Edits to a nanobody directed at an Azospirillum ribbon-helix-helix protein

The target is a ribbon-helix-helix domain-containing protein from an unclassified Azospirillum.

Target sequence: MQLERKSYAGASRLADLFSLVSGPILLERTLALTDGQARLSLETSVWEGLDEAARREGRPVAELCGELDASKPSEVDLSTAIRTFVLGYYRKAGSL

Starting nanobody, numbered sequentially along the chain: QVQLVESGGRLVQTGGSLRLSCAASGDVSSNYNFGWFRQAPGKEREFVAAILRRIDATYYADSVAGRFTISRDNAKNTVALQMNSLKPEDTAIYYCAAWKVLGRNGKEMYWGQGTQVTVSS

The two are predicted to dock like this:
């Protein structure tokens, strides 16, 4: 049966179904930031994207995250700031 | 010491578009981050958008994501907020802000005087 074809336009629906069955895999990493250590739990895809962005920029992940933490608006927590940064980084790269 | 001057606020209809501008002057440095905040009558000032300098990242409040775009012109020391698909709940005084590092010392955060945006139904 071609259920997958019917849900092509709804890629988020397929992701929703996957979440019901397996859930997201979160990894915890401890980063040495400028003012101390931070324990962060993020999706594996976010960590992979962050590691790749750091490699492209030639900067350690901890340095990127430390600057992001110091520069982000106070209303945005660090985990959200990292997720948003990773998404924005690859959207700009994909749009060029 | 940084001085910020907003412009472009006016009355627009629901669904309309508006572009705000913020000019920075004084002891400006290329290291400043910029943002827009807004305050509706009877409400606390809330975050709208930010553009970070060194890390080259932008952030948006959930209520404006996809409708507003922040941008900067480093040569002219200006920051813009393009506001599309405006709604009555976007009615507020919009403030430009500049900072180097947020944290325990909020003393390094500079604010403009604000520009009024009014969205009619």
């Amino acid at each position: 049966m071609q259920l997958e074809r019917k849900s092509y336009a709804g890629a988020s629906r397929l992701a929703d179904l996957f979440s019901l069955v397996s859930g997201p895999i979160l990894l915890e990493r401890t980063l040495a930031l400028t003012d101390g250590q931070a324990r962060l739990s993020l999706e594996t895809s976010v960590w992979e994207g962050l590691d790749e962005a750091a490699r492209r920029e030639g900067r350690p992940v901890a340095e990127l995250c430390g600057e992001l933490d110091a520069s982000k608006p106070s209303e945005v927590d660090l985990s959200t700031a990292i997720r948003t940064f990773v998404l924005g980084y690859y959207r700009k790269a994909g749009s060029l | 010491q940084v001085q910020l001057v907003e412009s472009g606020g006016r009355l627009v209809q629901t669904g309309g578009s508006l572009r705000l501008s913020c000019a920075a002057s004084g002891d400006v440095s290329s290291n400043y981050n910029f943002g827009w905040f807004r305050q509706a009558p009877g409400k606390e000032r809330e975050f709208v958008a930010a553009i970070l300098r060194r890390i080259d990242a932008t952030y948006y409040a959930d209520s404006v994501a996809g409708r507003f775009t922040i941008s900067r012109d480093n040569a002219k020391n200006t920051v813009a907020l393009q506001m599309n698909s405006l709604k009555p709940e976007d009615t507020a005084i919009y403030y430009c802000a500049a900072w180097k590092v947020l944290g325990r010392n909020g003393k390094e955060m500079y604010w403009g005087q604000g520009t009024q945006v009014t969205v009619s139904s």

All structures, and all judgments of whether an edit strengthens, weakens or preserves binding, are computed rather than measured.

Design 1. Editing the binder's leucine 52 to arginine and aspartate 56 to glutamate in CDR2, with leucine 102 to isoleucine in CDR3, likely disfavors complex formation relative to the starting sequence. Neither molecule can be placed reliably on the target, so no contact explains the difference. The starting sequence remains the working design.

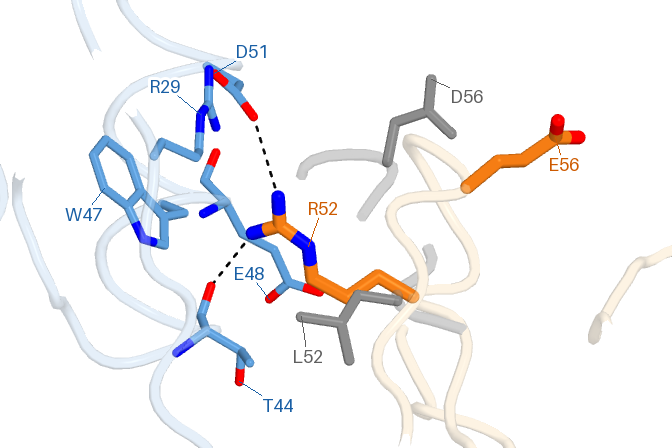
Leucine 52 to arginine and aspartate 56 to glutamate near target Arg29, Trp47 and Glu48, with the old binder overlaid on the new pose (old side chains gray, new ones orange, target residues blue). Dashes in these pictures mark polar contacts in a single prediction; only those that persist from model to model count as bonds in the text.

Design 2. The mutant with alanine 50 to proline in CDR2, and lysine 100 to arginine and valine 101 to phenylalanine in CDR3, should bind less avidly than the working design. Proline restricts the backbone and phenylalanine adds bulk, but the binding mode stays uncertain and neither effect can be assessed.

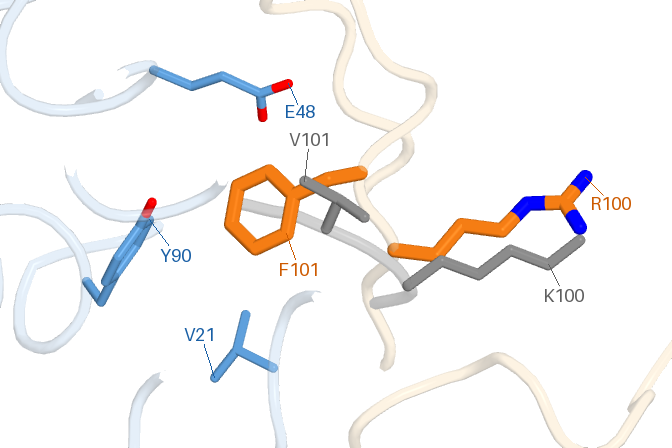
Valine 101 to phenylalanine and lysine 100 to arginine near target Val21, Glu48 and Tyr90, with the old binder overlaid on the new pose.

Design 3. The variant with leucine 52 to arginine alone is predicted to be a weaker binder than the working design. Replacing this hydrophobic side chain with a long, charged one is thus unfavorable even without the other edits of design 1, although no dependable structure shows why.

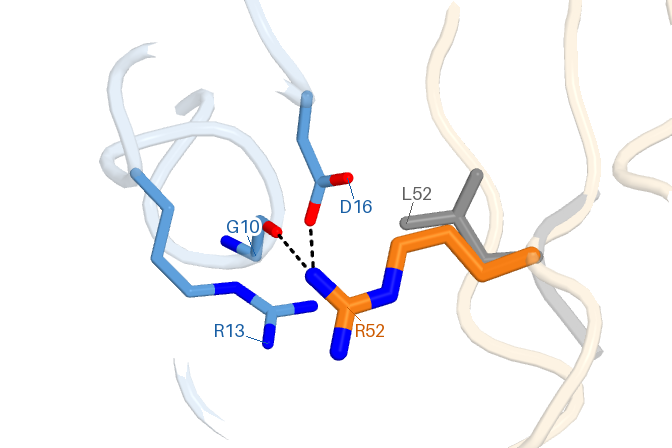
Leucine 52 to arginine near target Gly10, Arg13 and Asp16, with the old binder overlaid on the new pose.

Design 4. If CDR2 undergoes leucine 52 to serine, arginine 54 to tyrosine and tyrosine 59 to phenylalanine, the complex is expected to form less readily. The edits shorten one side chain, neutralize another and remove a hydroxyl from the third. The placement remains unresolved, and their effects cannot be separated.

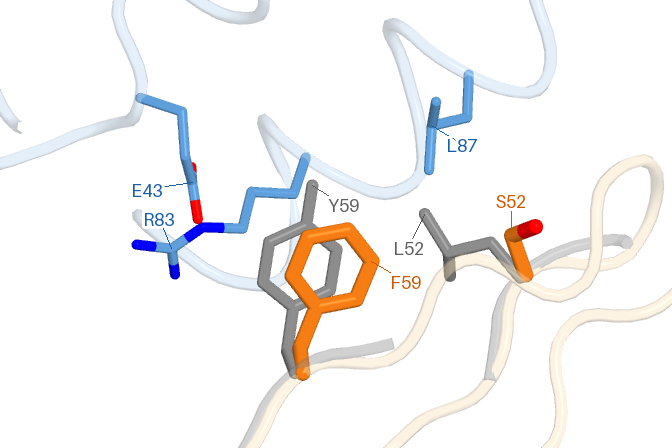
Tyrosine 59 to phenylalanine and leucine 52 to serine near target Glu43, Arg83 and Leu87, with the old binder overlaid on the new pose.

Design 5. Of the working design and the variant with leucine 52 to methionine and leucine 102 to arginine, the better predicted binder is the working design. Methionine keeps CDR2 hydrophobic at this position and arginine adds charge to CDR3, but there are again no trustworthy contacts to interpret. None of the edits so far is retained.

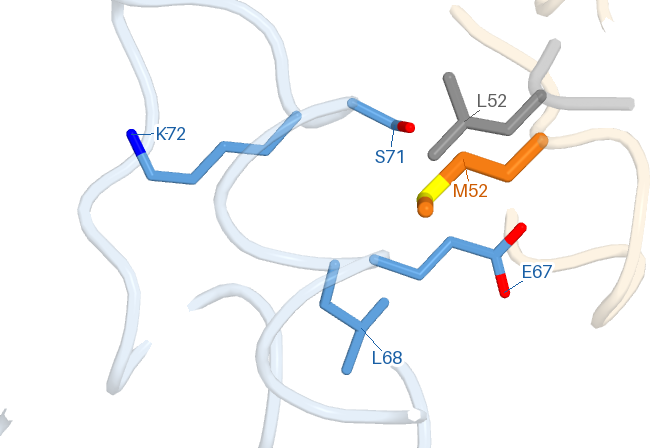
Leucine 52 to methionine with target Glu67, Leu68, Ser71 and Lys72.

Design 6. Editing alanine 57 to valine in CDR2 likely favors complex formation. The nanobody now adopts a well-defined position, with its Val57 against the helical target residues Thr84 and Phe85. The added methyl groups plausibly reach a nonpolar surface that alanine is too short to cover. This becomes the working design.

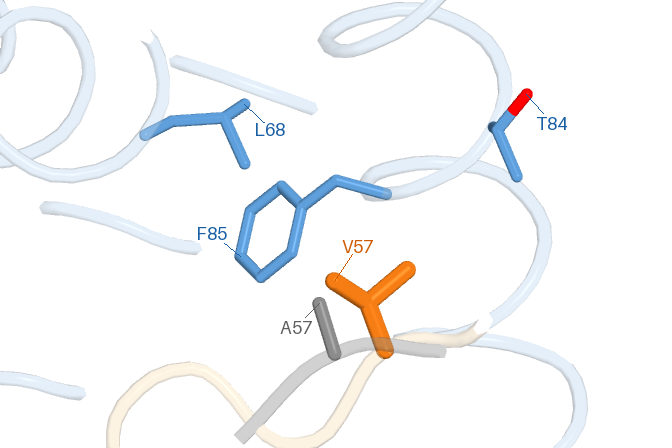
Alanine 57 to valine with target Leu68, Thr84 and Phe85.

Design 7. The mutant with asparagine 33 to valine in CDR1, and arginine 54 to leucine and tyrosine 59 to valine in CDR2, should bind far less avidly than the working design. Before the edits, binder Asn33 only grazes target Ser71, while binder Arg54 lies along target Glu67 and forms a salt bridge with it, despite the like charge of target Arg59 nearby. Binder Tyr59 covers target Leu68, Val76, Ala81 and Thr84 and hydrogen-bonds to the Ala81 backbone. The variant has no defined binding mode. Loss of the salt bridge and the broad aromatic contact is a plausible cause, though no edit is isolated.

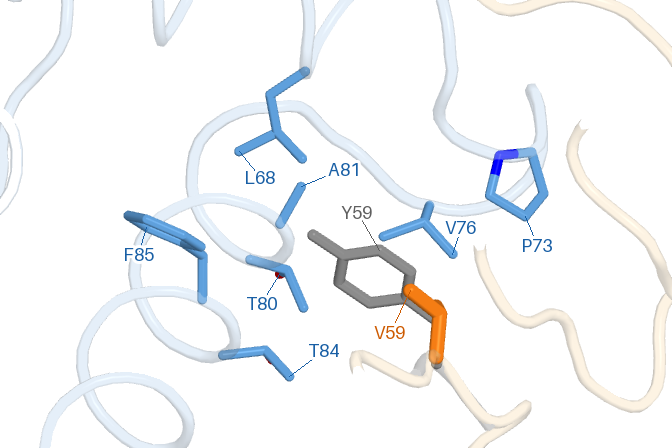
Tyrosine 59 to valine near target Val76, Ala81 and Thr84, with the variant overlaid on the earlier design's pose.

Design 8. The CDR3 variant with valine 101 to aspartate and arginine 104 to glycine is predicted to be a much weaker binder than the working design. Binder Val101 originally rests on target Ala70, and binder Arg104 brushes target Thr34. After the edits the placement becomes uncertain. A carboxylate may suit the small nonpolar Ala70 poorly, and glycine may loosen the loop.

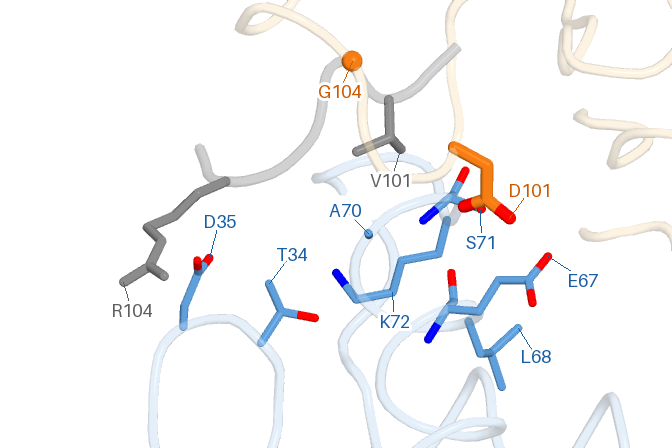
Valine 101 to aspartate and arginine 104 to glycine near target Thr34 and Ala70, with the variant overlaid on the earlier design's pose.

Design 9. If the binder undergoes leucine 52 to histidine, its complex is expected to form far less readily. Binder Leu52 sits against target Ser71, whereas the histidine variant cannot be positioned reliably. The rigid imidazole ring may fit poorly against this part of the helix, but the contacts do not establish the cause.

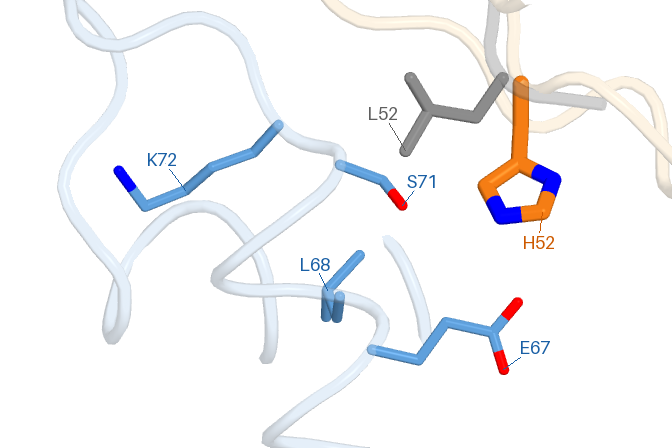
Leucine 52 to histidine near target Leu68, Ser71 and Lys72, with the variant overlaid on the earlier design's pose.

Design 10. Between the working design and the arginine 104 to proline variant, the predictions favor the working design. Binder Arg104 makes only marginal contact with target Thr34, yet its replacement leaves the binding mode in doubt. So small a contact hardly explains this, and an altered CDR3 conformation is one possibility. The working design still carries only the edit at position 57.

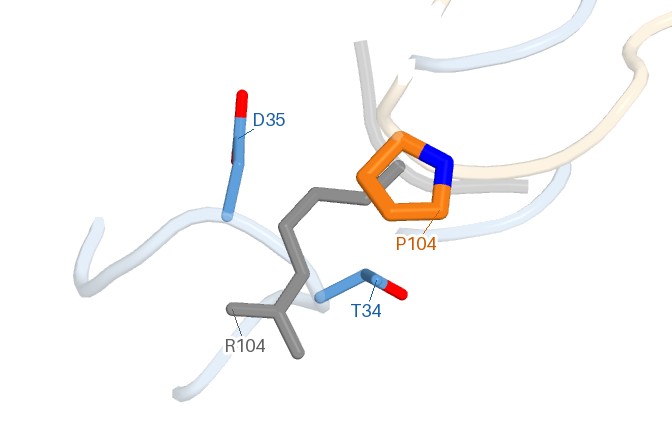
Arginine 104 to proline with target Thr34 and Asp35.

Design 11. Editing isoleucine 55 to phenylalanine in CDR2 likely favors complex formation by a large margin. Binder Ile55 contacts target Glu67, Leu68 and Phe85, and Phe55 keeps these partners while extending to target Leu64. The larger ring appears to fill this mostly hydrophobic patch among helical residues more completely. Elsewhere, binder Asp56 comes to lie against target Lys92, and binder Tyr59 loses touch with target Leu68. This becomes the working design.

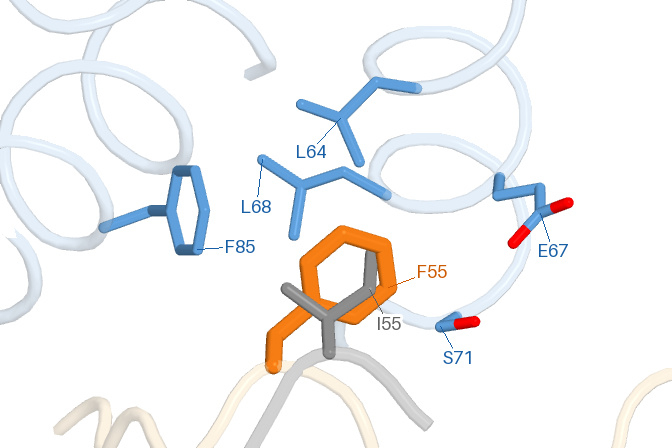
Isoleucine 55 to phenylalanine with target Leu64, Glu67, Leu68 and Phe85.

Design 12. The mutant with tyrosine 59 to tryptophan, valine 101 to proline and arginine 104 to lysine should bind far less avidly than the working design. Binder Trp59 keeps the tyrosine's neighbors, reaches target Lys72 and Pro73, and trades the hydrogen bond to the target's Ala81 backbone for one to Thr84. Binder Pro101 adds target Ser71 to the Ala70 contact, and binder Trp99 meets target Pro73. Binder Arg104, which in the working design now lies against target Thr34 and hydrogen-bonds to its backbone, gives way to a lysine that only skims target Asp35. The nanobody also shifts on the target. The added contacts may therefore reflect a displaced, poorer fit, and the edits are discarded.

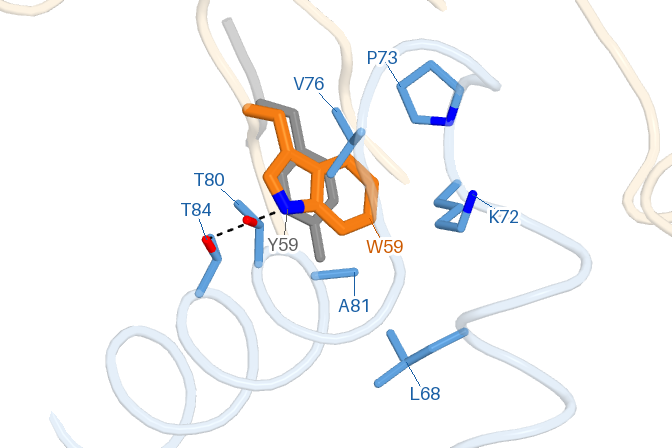
Tyrosine 59 to tryptophan with target Lys72, Pro73, Val76, Ala81 and Thr84.

Design 13. The variant with arginine 54 to lysine, arginine 104 to proline and lysine 107 to arginine is predicted to be a stronger binder than the working design. Binder Lys54 preserves the salt bridge to target Glu67 and lies against that residue, with no close approach to target Arg59 in this model. Binder Pro104 stays against target Thr34 but gives up the hydrogen bond. In CDR3, binder Lys107 scarcely reaches target Ala70 and Lys72, whereas Arg107 hydrogen-bonds to the backbone of both. Its guanidinium group is well suited to the carbonyls exposed where a helix ends, which may contribute to the gain. Proline 104 was unfavorable alone in design 10, so it is either tolerated in this background or offset by the other edits. All three enter the working design.

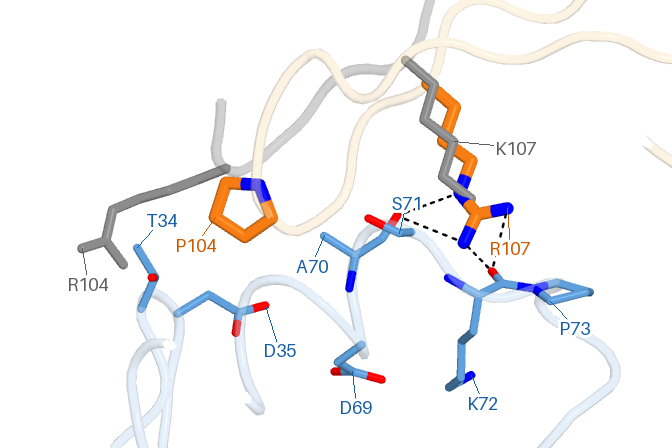
Lysine 107 to arginine and arginine 104 to proline with target Thr34, Asp35, Ala70 and Lys72.

Design 14. If CDR2 undergoes leucine 52 to aspartate and threonine 58 to isoleucine, the complex is expected to form about as readily as before. Binder Asp52 replaces the leucine's packing against target Ser71 with a hydrogen bond, and position 58 remains at the fringe of target Thr84. Binder Asn33 gains hydrogen bonds to Ser71, and binder Tyr59 gains contact with target Lys72. However, Tyr59 loses its bond to the target's Ala81 backbone, and binder Lys54 loses its packing with target Glu67. Gains and losses seem to cancel, and the working design is unchanged.

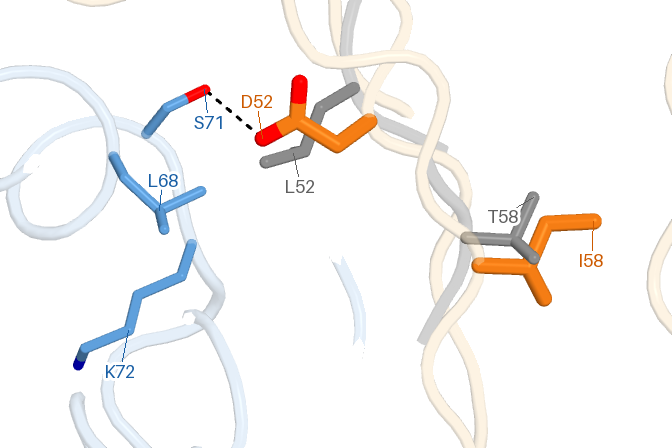
Leucine 52 to aspartate and threonine 58 to isoleucine with target Leu68, Ser71 and Lys72.

Design 15. Of the working design and the variant with phenylalanine 55 to tyrosine, tyrosine 59 to glutamate and proline 104 to alanine, the better predicted binder is by far the working design. The variant has no dependable placement. In the original arrangement, the edits would bring a hydroxyl into the patch of target Leu64, Leu68 and Phe85, put a charge against target Val76 and Ala81, and remove the ring that meets target Thr34. The cost of burying polar groups is a reasonable explanation, though its source is not isolated.

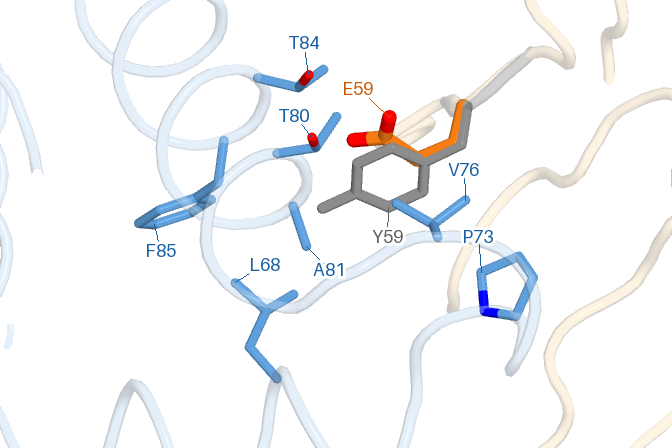
Tyrosine 59 to glutamate near target Val76, Ala81 and Thr84, with the variant overlaid on the earlier design's pose.

Design 16. Editing threonine 58 to valine likely leaves complex formation essentially unaffected. Both binder side chains make only glancing contact with target Thr84, as isoleucine does in design 14. Exchanging a hydroxyl for a methyl group seems to matter little at this peripheral position, and threonine is kept.

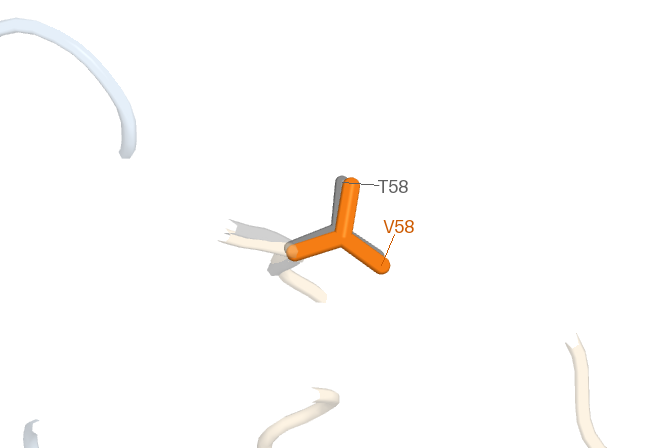
Threonine 58 to valine, with no target residue near enough to be drawn.

Design 17. The CDR3 mutant with asparagine 105 to arginine and glycine 106 to lysine should bind more avidly than the working design. Binder Asn105 hydrogen-bonds to Asp35 in a target loop, and Arg105 replaces that bond with a salt bridge. Neither glycine nor lysine at binder position 106 has a persistent target contact. The new charge pair is the most direct explanation, although Lys106 could act through loop shape or overall charge. Both edits are kept.

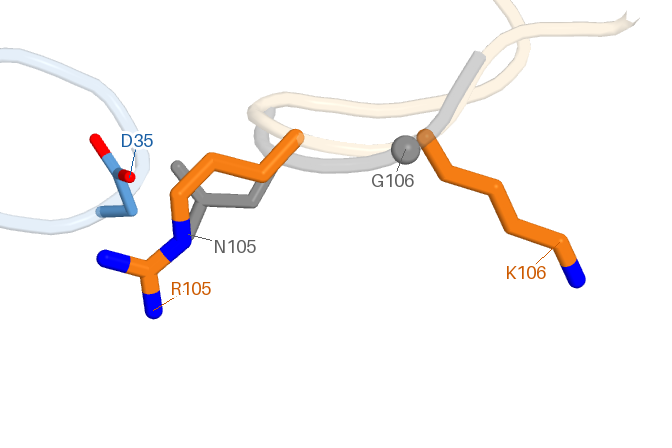
Asparagine 105 to arginine and glycine 106 to lysine with target Asp35.

Design 17 is the best overall, with a confidently modelled interface and far stronger predicted binding than the starting nanobody. It carries Lys54, Phe55 and Val57 in CDR2, and Pro104, Arg105, Lys106 and Arg107 in CDR3.

Final sequence: QVQLVESGGRLVQTGGSLRLSCAASGDVSSNYNFGWFRQAPGKEREFVAAILRKFDVTYYADSVAGRFTISRDNAKNTVALQMNSLKPEDTAIYYCAAWKVLGPRKREMYWGQGTQVTVSS

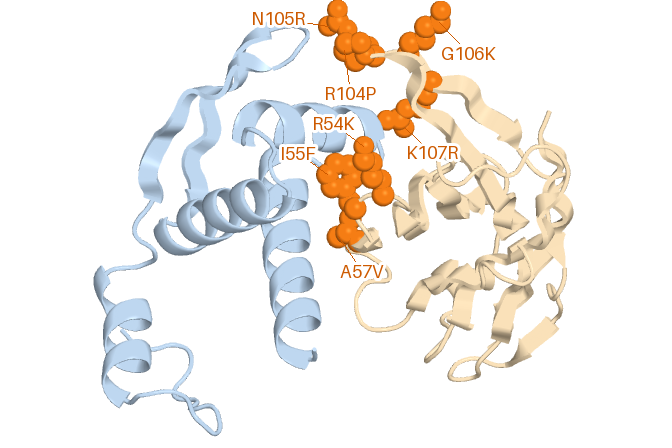
The whole final complex, with the target pale blue, the binder pale orange and side chains that differ from the start as orange spheres.

For this target, the predictions favor a largely nonpolar CDR2 core, and the clearest evidence comes from the single edits at positions 55 and 57. They favor phenylalanine at binder position 55, against target Leu64, Glu67, Leu68 and Phe85, and valine at 57, against target Thr84. Binder Tyr59 covers target Val76, Ala81 and Thr84 while bonding to the Ala81 backbone. Binder Phe47 in the framework and Ala50 extend the surface over target Pro73, and binder Leu52 and Val101 meet the target stretch from Ala70 to Lys72.

Around this core, the models favor complementary charges, with binder Lys54 opposite target Glu67, binder Asp56 opposite target Lys92 and binder Arg105 opposite target Asp35. Lys54 is again close to the like-charged target Arg59 in the final model. Hydrogen-bond donors suit the target backbone, where binder Trp99 engages Ser71 and binder Arg107 engages Ala70 and Lys72.

The predictions argue against arginine or histidine at binder position 52, although aspartate is tolerated in one combination. They also disfavor every design that replaces Tyr59, adds a hydroxyl at 55 or places a charge at 101, though these edits always come with others. Proline at 104 appears to depend on its context, while position 58 accepts threonine, valine or isoleucine with little predicted effect.